Side-chain substitutions in a minibinder against a Clostridium DUF4280 protein

The target is a DUF4280 domain-containing protein from Clostridium, possibly a single domain of it: MIGSAAYVVRGARMVCNKGTEITRINLPASHGSYSKGNPIMIESDNVVGPNISEFGICSGACPSNGSNEKTKRCQIRILNKWLNAKEDTLIDGGAALTTASILICAYGGVIRFITDGQE

The starting binder has 72 residues: RIIVANEPGFDPRASLERTARRLGVPDPERFVAVLERLLREAARAGPDLPPGFRRLEPNTFEADLAEVPELQ

Folding the sequences together gives this model.
Amino acid sequence: MIGSAAYVVRGARMVCNKGTEITRINLPASHGSYSKGNPIMIESDNVVGPNISEFGICSGACPSNGSNEKTKRCQIRILNKWLNAKEDTLIDGGAALTTASILICAYGGVIRFITDGQE
Amino acid sequence: RIIVANEPGFDPRASLERTARRLGVPDPERFVAVLERLLREAARAGPDLPPGFRRLEPNTFEADLAEVPELQ
């Protein structure tokens, strides 16, 4: 039995360790490859808006935009590709994401998958 | 290895070109042409896939590049 992380597809649920809400990774335009009918995500799918949504209320370093500091909204800021992608497996020129992949928010959050999106 | 698709209305050439650049292959044009042809053959072949290819979905394939003779 070979234990490895599963490929992540559109719709996989994510959490931020500084956030209050679960979100789903999105992919407006498929990279062309699918698993169980869903498009597979890759390391460059790190764009706030198209791929990544806000995680609710931020307990990290997100700016206070005139709001109470204890209720500041997630203002996620991503500067790097997904980490720990499957480097030996390329889709559309990028390494495929797995459930072991993580994304770092500039305001101190670590984003992780809690599902692979494949059911 | 790579994962590629040949869905109706999808042109895999641009995707394969990006993959060729990422891998730094010696002859990107040949890499793309060979794989594009093999991908079309795999899409038509049913159970008889080209060497190195494995079907993940009806139109999505995994190709282990070390096992593809024409790329050696």

The site is made of target loops, chiefly His31 to Gly37 and Lys86 to Ala95, with Tyr7 and Glu43 alongside. The binder's first strand pairs with the backbone of target Asp88 and Leu90, its first helix lies against target Leu90 to Gly93, and its second and third strands reach the loop around target Tyr34. All structures and binding outcomes here are computed, and none has been measured. Each variant is built on and compared with the template, the best design so far.

1. Ile3Leu/Glu7Arg/Phe53Trp/Glu57Asp is expected to enhance affinity and becomes the template. In the first strand, Leu3 keeps the packing on target Tyr7 and Ile91 and the backbone pairing with Leu90, gives up Thr89, and packs on Ser33 instead of hydrogen bonding to it. Binder loop residue 7 rests on target Tyr34 as either Glu or Arg. In the second strand, the shorter Asp57 loses its packing on target Ser35 but hydrogen bonds to the backbone of Gly37 as well as Lys36, and binder Leu56 now meets target Tyr7. Trp53, like the Phe it replaces, makes no steady target contact. No one substitution can be given the credit.

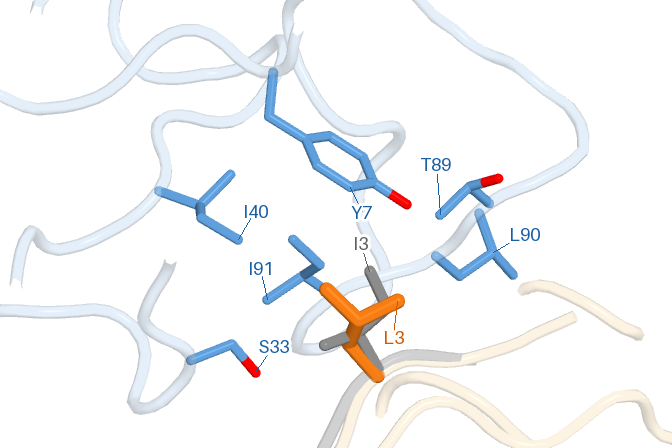
Ile3Leu near target Tyr7, Ser33, Leu90 and Ile91, with the old side chain gray, the new one orange and target residues blue. In every panel, a dashed line is a polar contact in that particular model; only those that persist from model to model count as bonds in the text.

2. Arg1Glu/Ala5Gln ranks worse and is dropped. At the binder's N terminus, Glu1 turns a like-charge approach to target Lys86 into a salt bridge and hydrogen bonds to Thr89, but it also puts a negative charge beside target Asp88. In the first strand, Gln5 packs on target Gly32 as Ala did. The new repulsion or the bulk of Gln may outweigh the salt bridge.

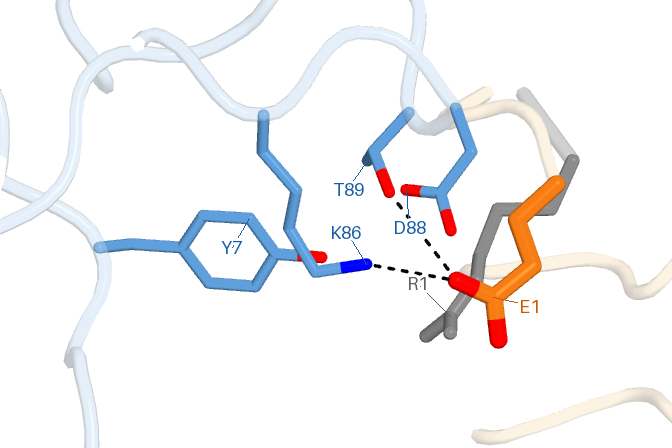
Arg1Glu beside target Lys86, Asp88 and Thr89.

3. Arg7Lys is less likely to bind, by the model, so Arg stays. The loop arginine packs on target Tyr34, whereas the lysine variant cannot be placed with confidence. Both are positive, which suggests that shape matters: a flat guanidinium can lie against an aromatic ring in a way an amino group cannot.

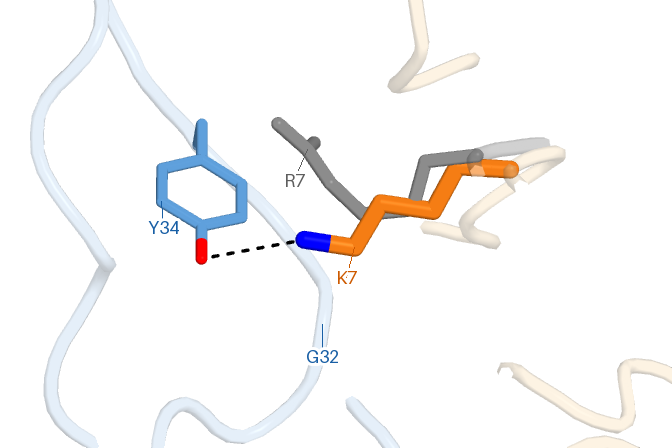
Arg7Lys beside target Gly32 and Tyr34.

4. Asp57Leu ranks far worse and is discarded. The second-strand aspartate packs on target Tyr34 and hydrogen bonds to the backbone of Lys36 and Gly37. Leucine is similar in size but its side chain accepts no hydrogen bonds, probably explaining why no reliable complex emerges.

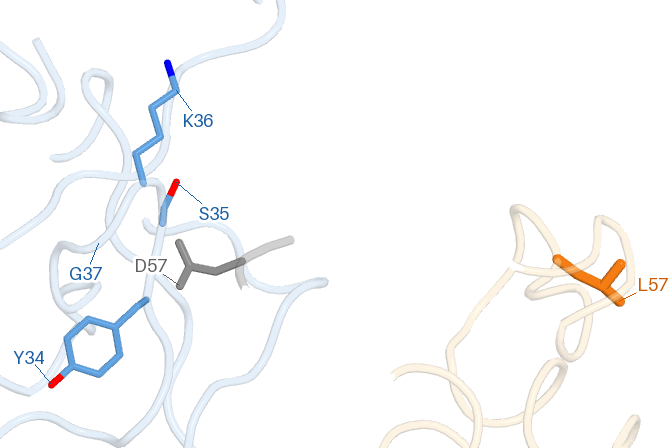
Asp57Leu, laid onto the template's pose, at target Tyr34 to Gly37.

5. Phe10Ile/Arg18Asp/Leu23Met/Glu62Gln is expected to reduce affinity sharply and is not kept. In the template, loop residue Phe10 covers target His31 and Gly32. From the first helix, Arg18 forms a salt bridge with target Asp92 and Leu23 packs on Leu90, while third-strand Glu62 hydrogen bonds to target Tyr7. The variant's placement is uncertain. Asp18 facing target Asp92 is an obvious suspect, although any of the four could contribute.

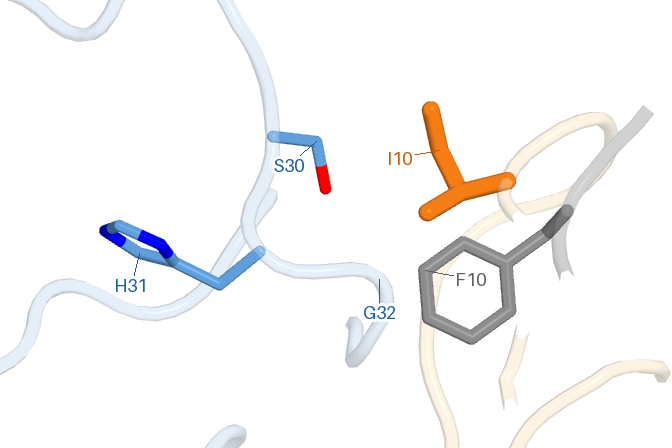
Phe10Ile, laid onto the template's pose, near target Ser30, His31 and Gly32.

6. Arg18Gln alone is far less likely to bind, by the model, and the template stands. Glutamine is polar and fairly long, but it cannot reproduce the salt bridge to target Asp92, and the model finds no convincing arrangement. Merely neutralizing this helix position does the damage, so the charge pair appears central.

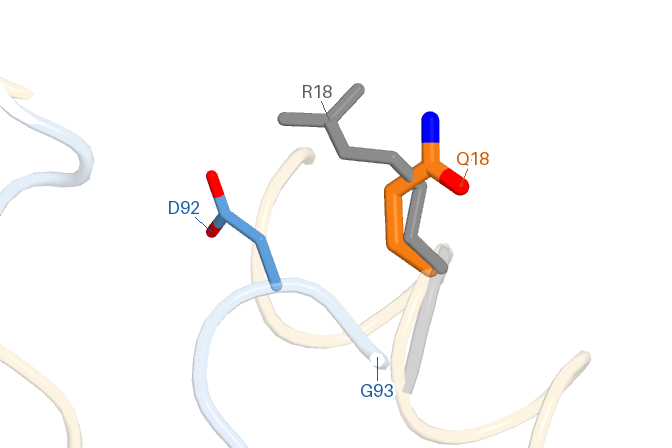
Arg18Gln opposite target Asp92 and Gly93.

7. Glu41Ile/Glu70Ala ranks better, and both substitutions are carried forward. Position 41 is in the second helix and position 70 in a loop near the C terminus, and neither touches the target steadily before or after. Removing two negative charges might help against a site with several acidic residues, but the contacts do not explain the gain.

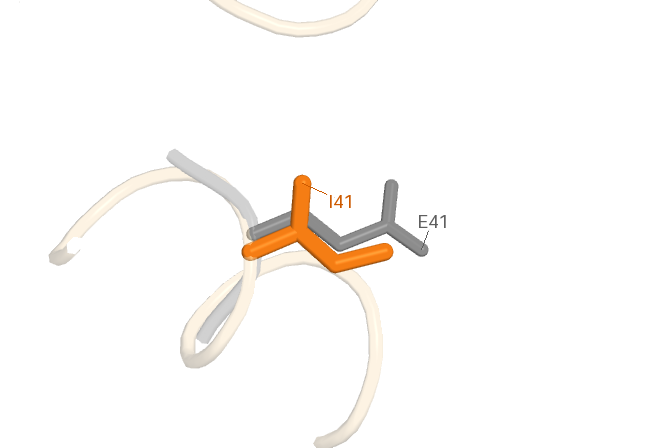
Glu41Ile, with no target residue close enough to draw.

8. Arg18Lys/Thr60Met ranks much worse and is set aside. Lysine keeps the charge facing target Asp92, with less reach and fewer hydrogen-bond donors. In the third strand, Thr60 packs on target Ser33 and hydrogen bonds to the backbone of Tyr34, and methionine has no hydroxyl to offer. The variant has no dependable pose, and either change could be responsible.

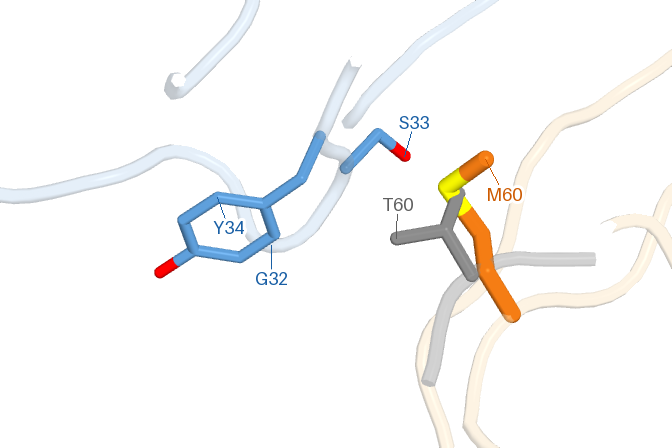
Thr60Met against target Gly32, Ser33 and Tyr34.

9. Pro12Ala is expected to enhance affinity and joins the template. Neither residue makes steady contact with the target. The position is early in the first helix, so alanine may subtly adjust how that helix presents its side chains, though this is only an inference.

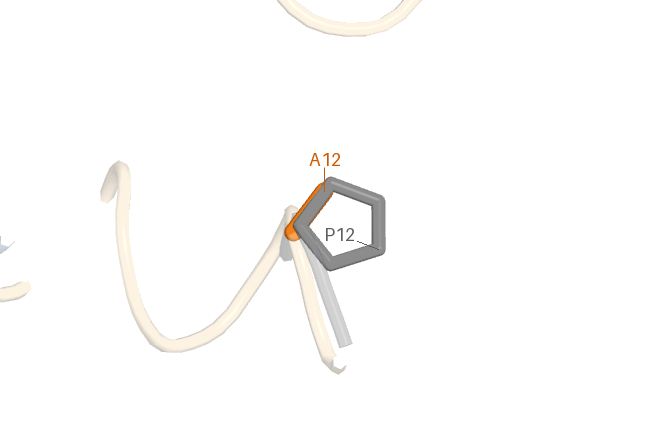
Pro12Ala, with no target residue within drawing distance.

10. Arg1Lys/Ile2Thr/Val4Asn/Thr19Tyr is much less likely to bind, by the model, and is rejected. Binder Arg1 pairs with the target backbone and packs on Thr89, while first-strand Ile2 and Val4 only graze target Leu90 and Ser33. In the first helix, Thr19 packs on target Leu90 and hydrogen bonds to the backbone of Gly93. No trustworthy pose results. Tyrosine may be too large for that spot, or the more polar strand may hold its shape less well.

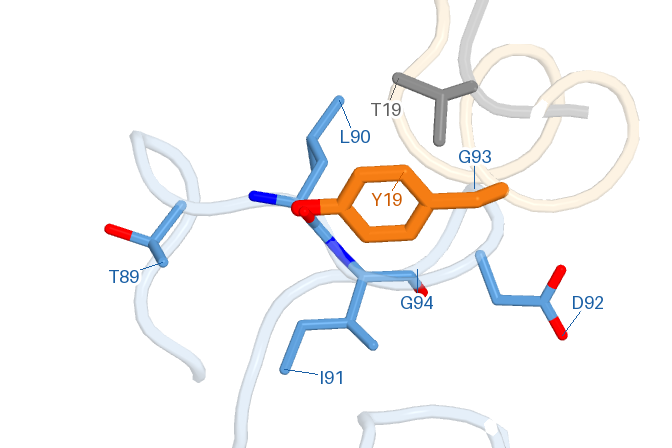
Thr19Tyr, laid onto the template's pose, by target Thr89 to Gly94.

11. Leu56Gly/Asp57Leu/Thr60Asn/Glu62Arg ranks far below the template, which is retained. These second- and third-strand residues supply the light contact of Leu56 around target Tyr7 and Ser35, and the hydrogen bonds to target Lys36, Gly37, Tyr34 and Tyr7. The variant cannot be positioned reliably. Since Asp57Leu alone was very damaging, we learn little about the other three.

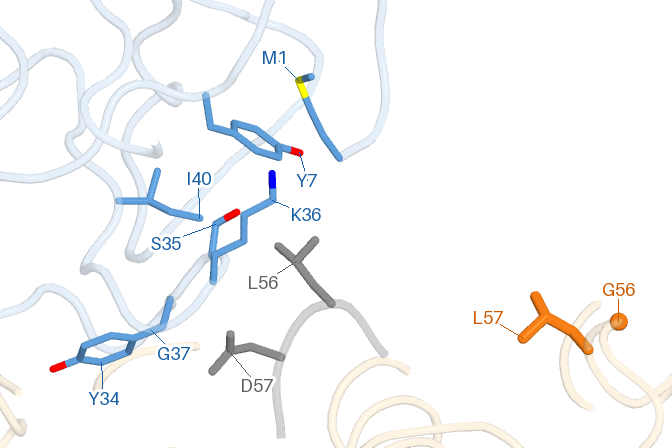
Asp57Leu and Leu56Gly, laid onto the template's pose, near target Tyr7, Tyr34 to Gly37 and Ile40.

12. Phe10Leu/Arg18Tyr is expected to reduce affinity greatly and is not adopted. The binder moves to a different pose. Leu10 packs on target Thr20, Ile57 and Ser59 instead of His31 and Gly32, and Tyr18 leaves target Asp92 for Gly56, Ile57 and Arg73. These new contacts probably reflect loss of the original anchoring rather than a useful second site.

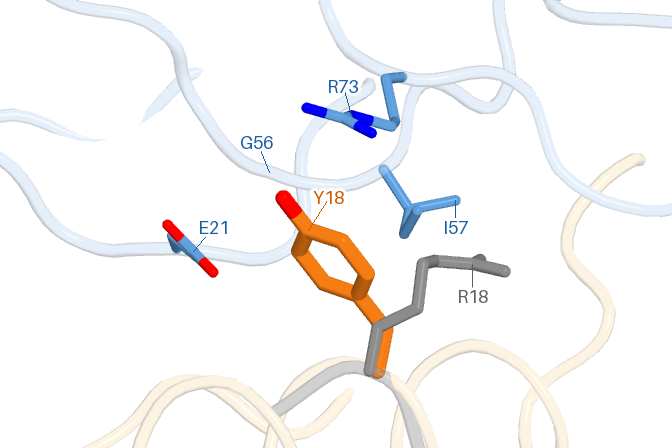
Arg18Tyr, with the template laid onto the variant's pose, near target Glu21, Gly56, Ile57 and Arg73.

13. Ala63Val is more likely to bind, by the model, and gives the new template. This third-strand position has no steady target contact with either side chain. Valine favors strand conformations and might steady nearby binder Thr60 and Glu62, but no direct contact accounts for the result.

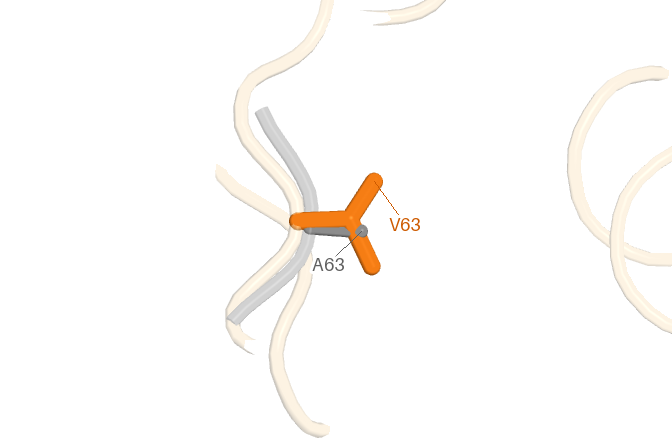
Ala63Val, with no target residue near enough to show.

14. Thr19Phe/Asp57Leu/Thr60Phe/Glu62Val ranks far worse and is abandoned. It makes polar side chains in the first helix and the second and third strands hydrophobic, where they had hydrogen bonded to the target backbone at Gly93, Lys36, Gly37 and Tyr34, and to target Tyr7. The model settles on no firm pose. Burying those polar groups without partners would be costly, though Asp57Leu could suffice.

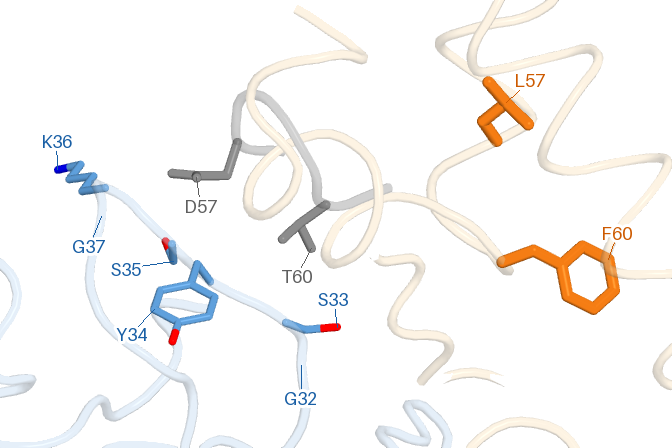
Thr60Phe and Asp57Leu, laid onto the template's pose, along target Gly32 to Gly37.

15. Leu3Phe is expected to reduce affinity, so Leu remains. The first-strand phenylalanine keeps leucine's contacts and also reaches target Ile40 and Thr89. However, binder Leu56 and Glu62 both lose their hold on target Tyr7, while Arg1 no longer lies close to target Lys86. The larger ring seems to gain its packing by displacing its neighbors.

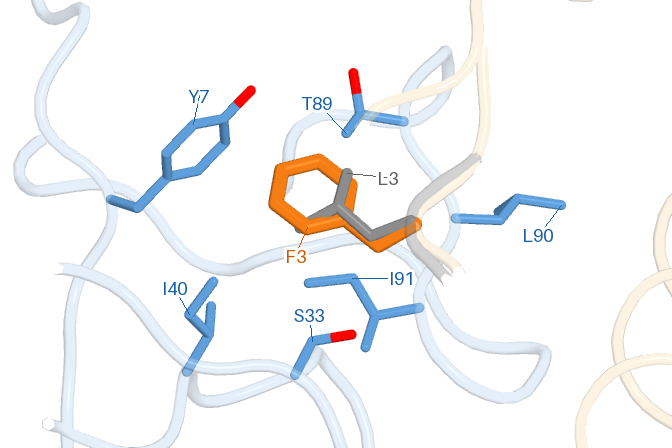
Leu3Phe among target Tyr7, Ser33, Ile40 and Thr89 to Ile91.

16. Arg18Tyr is far less likely to bind, by the model, and is not carried forward. An uncharged ring cannot replace the helix's salt bridge to target Asp92, and the complex is left poorly defined. As with glutamine, changing this position alone is enough for a large predicted loss.

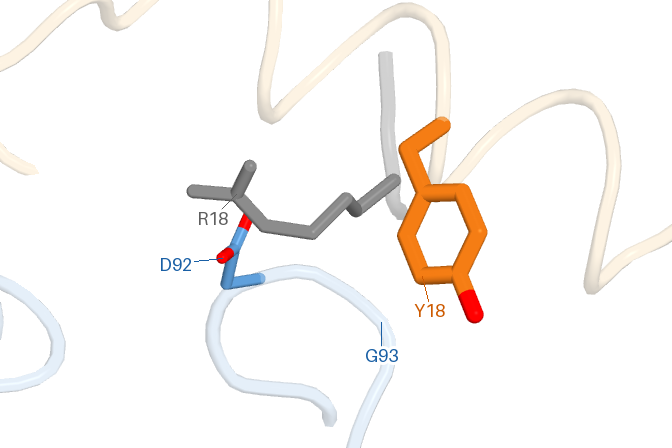
Arg18Tyr opposite target Asp92 and Gly93.

The best design is variant 13, which ranks far better than the start and has a confidently predicted interface. It carries Ile3Leu/Glu7Arg/Pro12Ala/Glu41Ile/Phe53Trp/Glu57Asp/Ala63Val/Glu70Ala: RILVANRPGFDARASLERTARRLGVPDPERFVAVLERLLRIAARAGPDLPPGWRRLDPNTFEVDLAEVPALQ

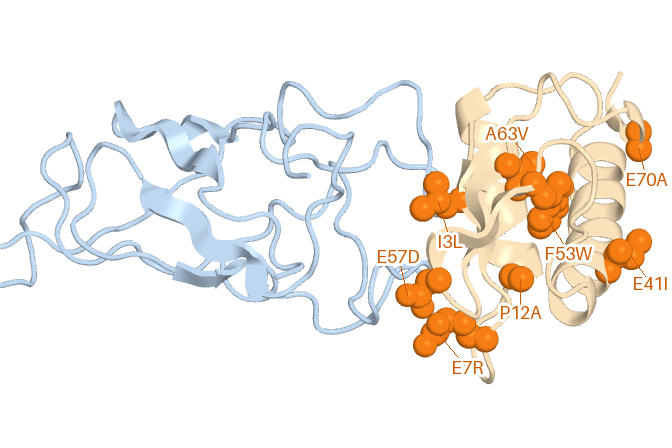
The final complex, with the target pale blue, the binder pale orange and side chains that differ from the start as orange spheres.

Against this target, the predictions favor a binder that pairs a strand with the backbone of target Asp88 and Leu90 and secures the loops with polar side chains. The clearest preferences are binder Arg18 opposite target Asp92 and a hydrogen-bond acceptor such as Asp57 at the backbone of target Lys36 and Gly37. Binder position 3 suits a medium aliphatic residue over Phe, and position 7 suits Arg over Lys against target Tyr34.

The favored design also keeps small hydroxyl side chains at Thr19 and Thr60 for the target backbone, Glu62 for target Tyr7, Phe10 over target His31 and Gly32, and Leu23 on target Leu90, although none was tested alone. Binder Arg22, which bridges to target Glu43 and Glu87, and Ser15, which bonds to target Asp92, were never varied. The predictions argue against removing the charge at position 18, making hydrogen-bonding positions hydrophobic, or adding bulk simply to gain contacts. With the interface intact, they also reward some substitutions away from it, for reasons the contacts leave open.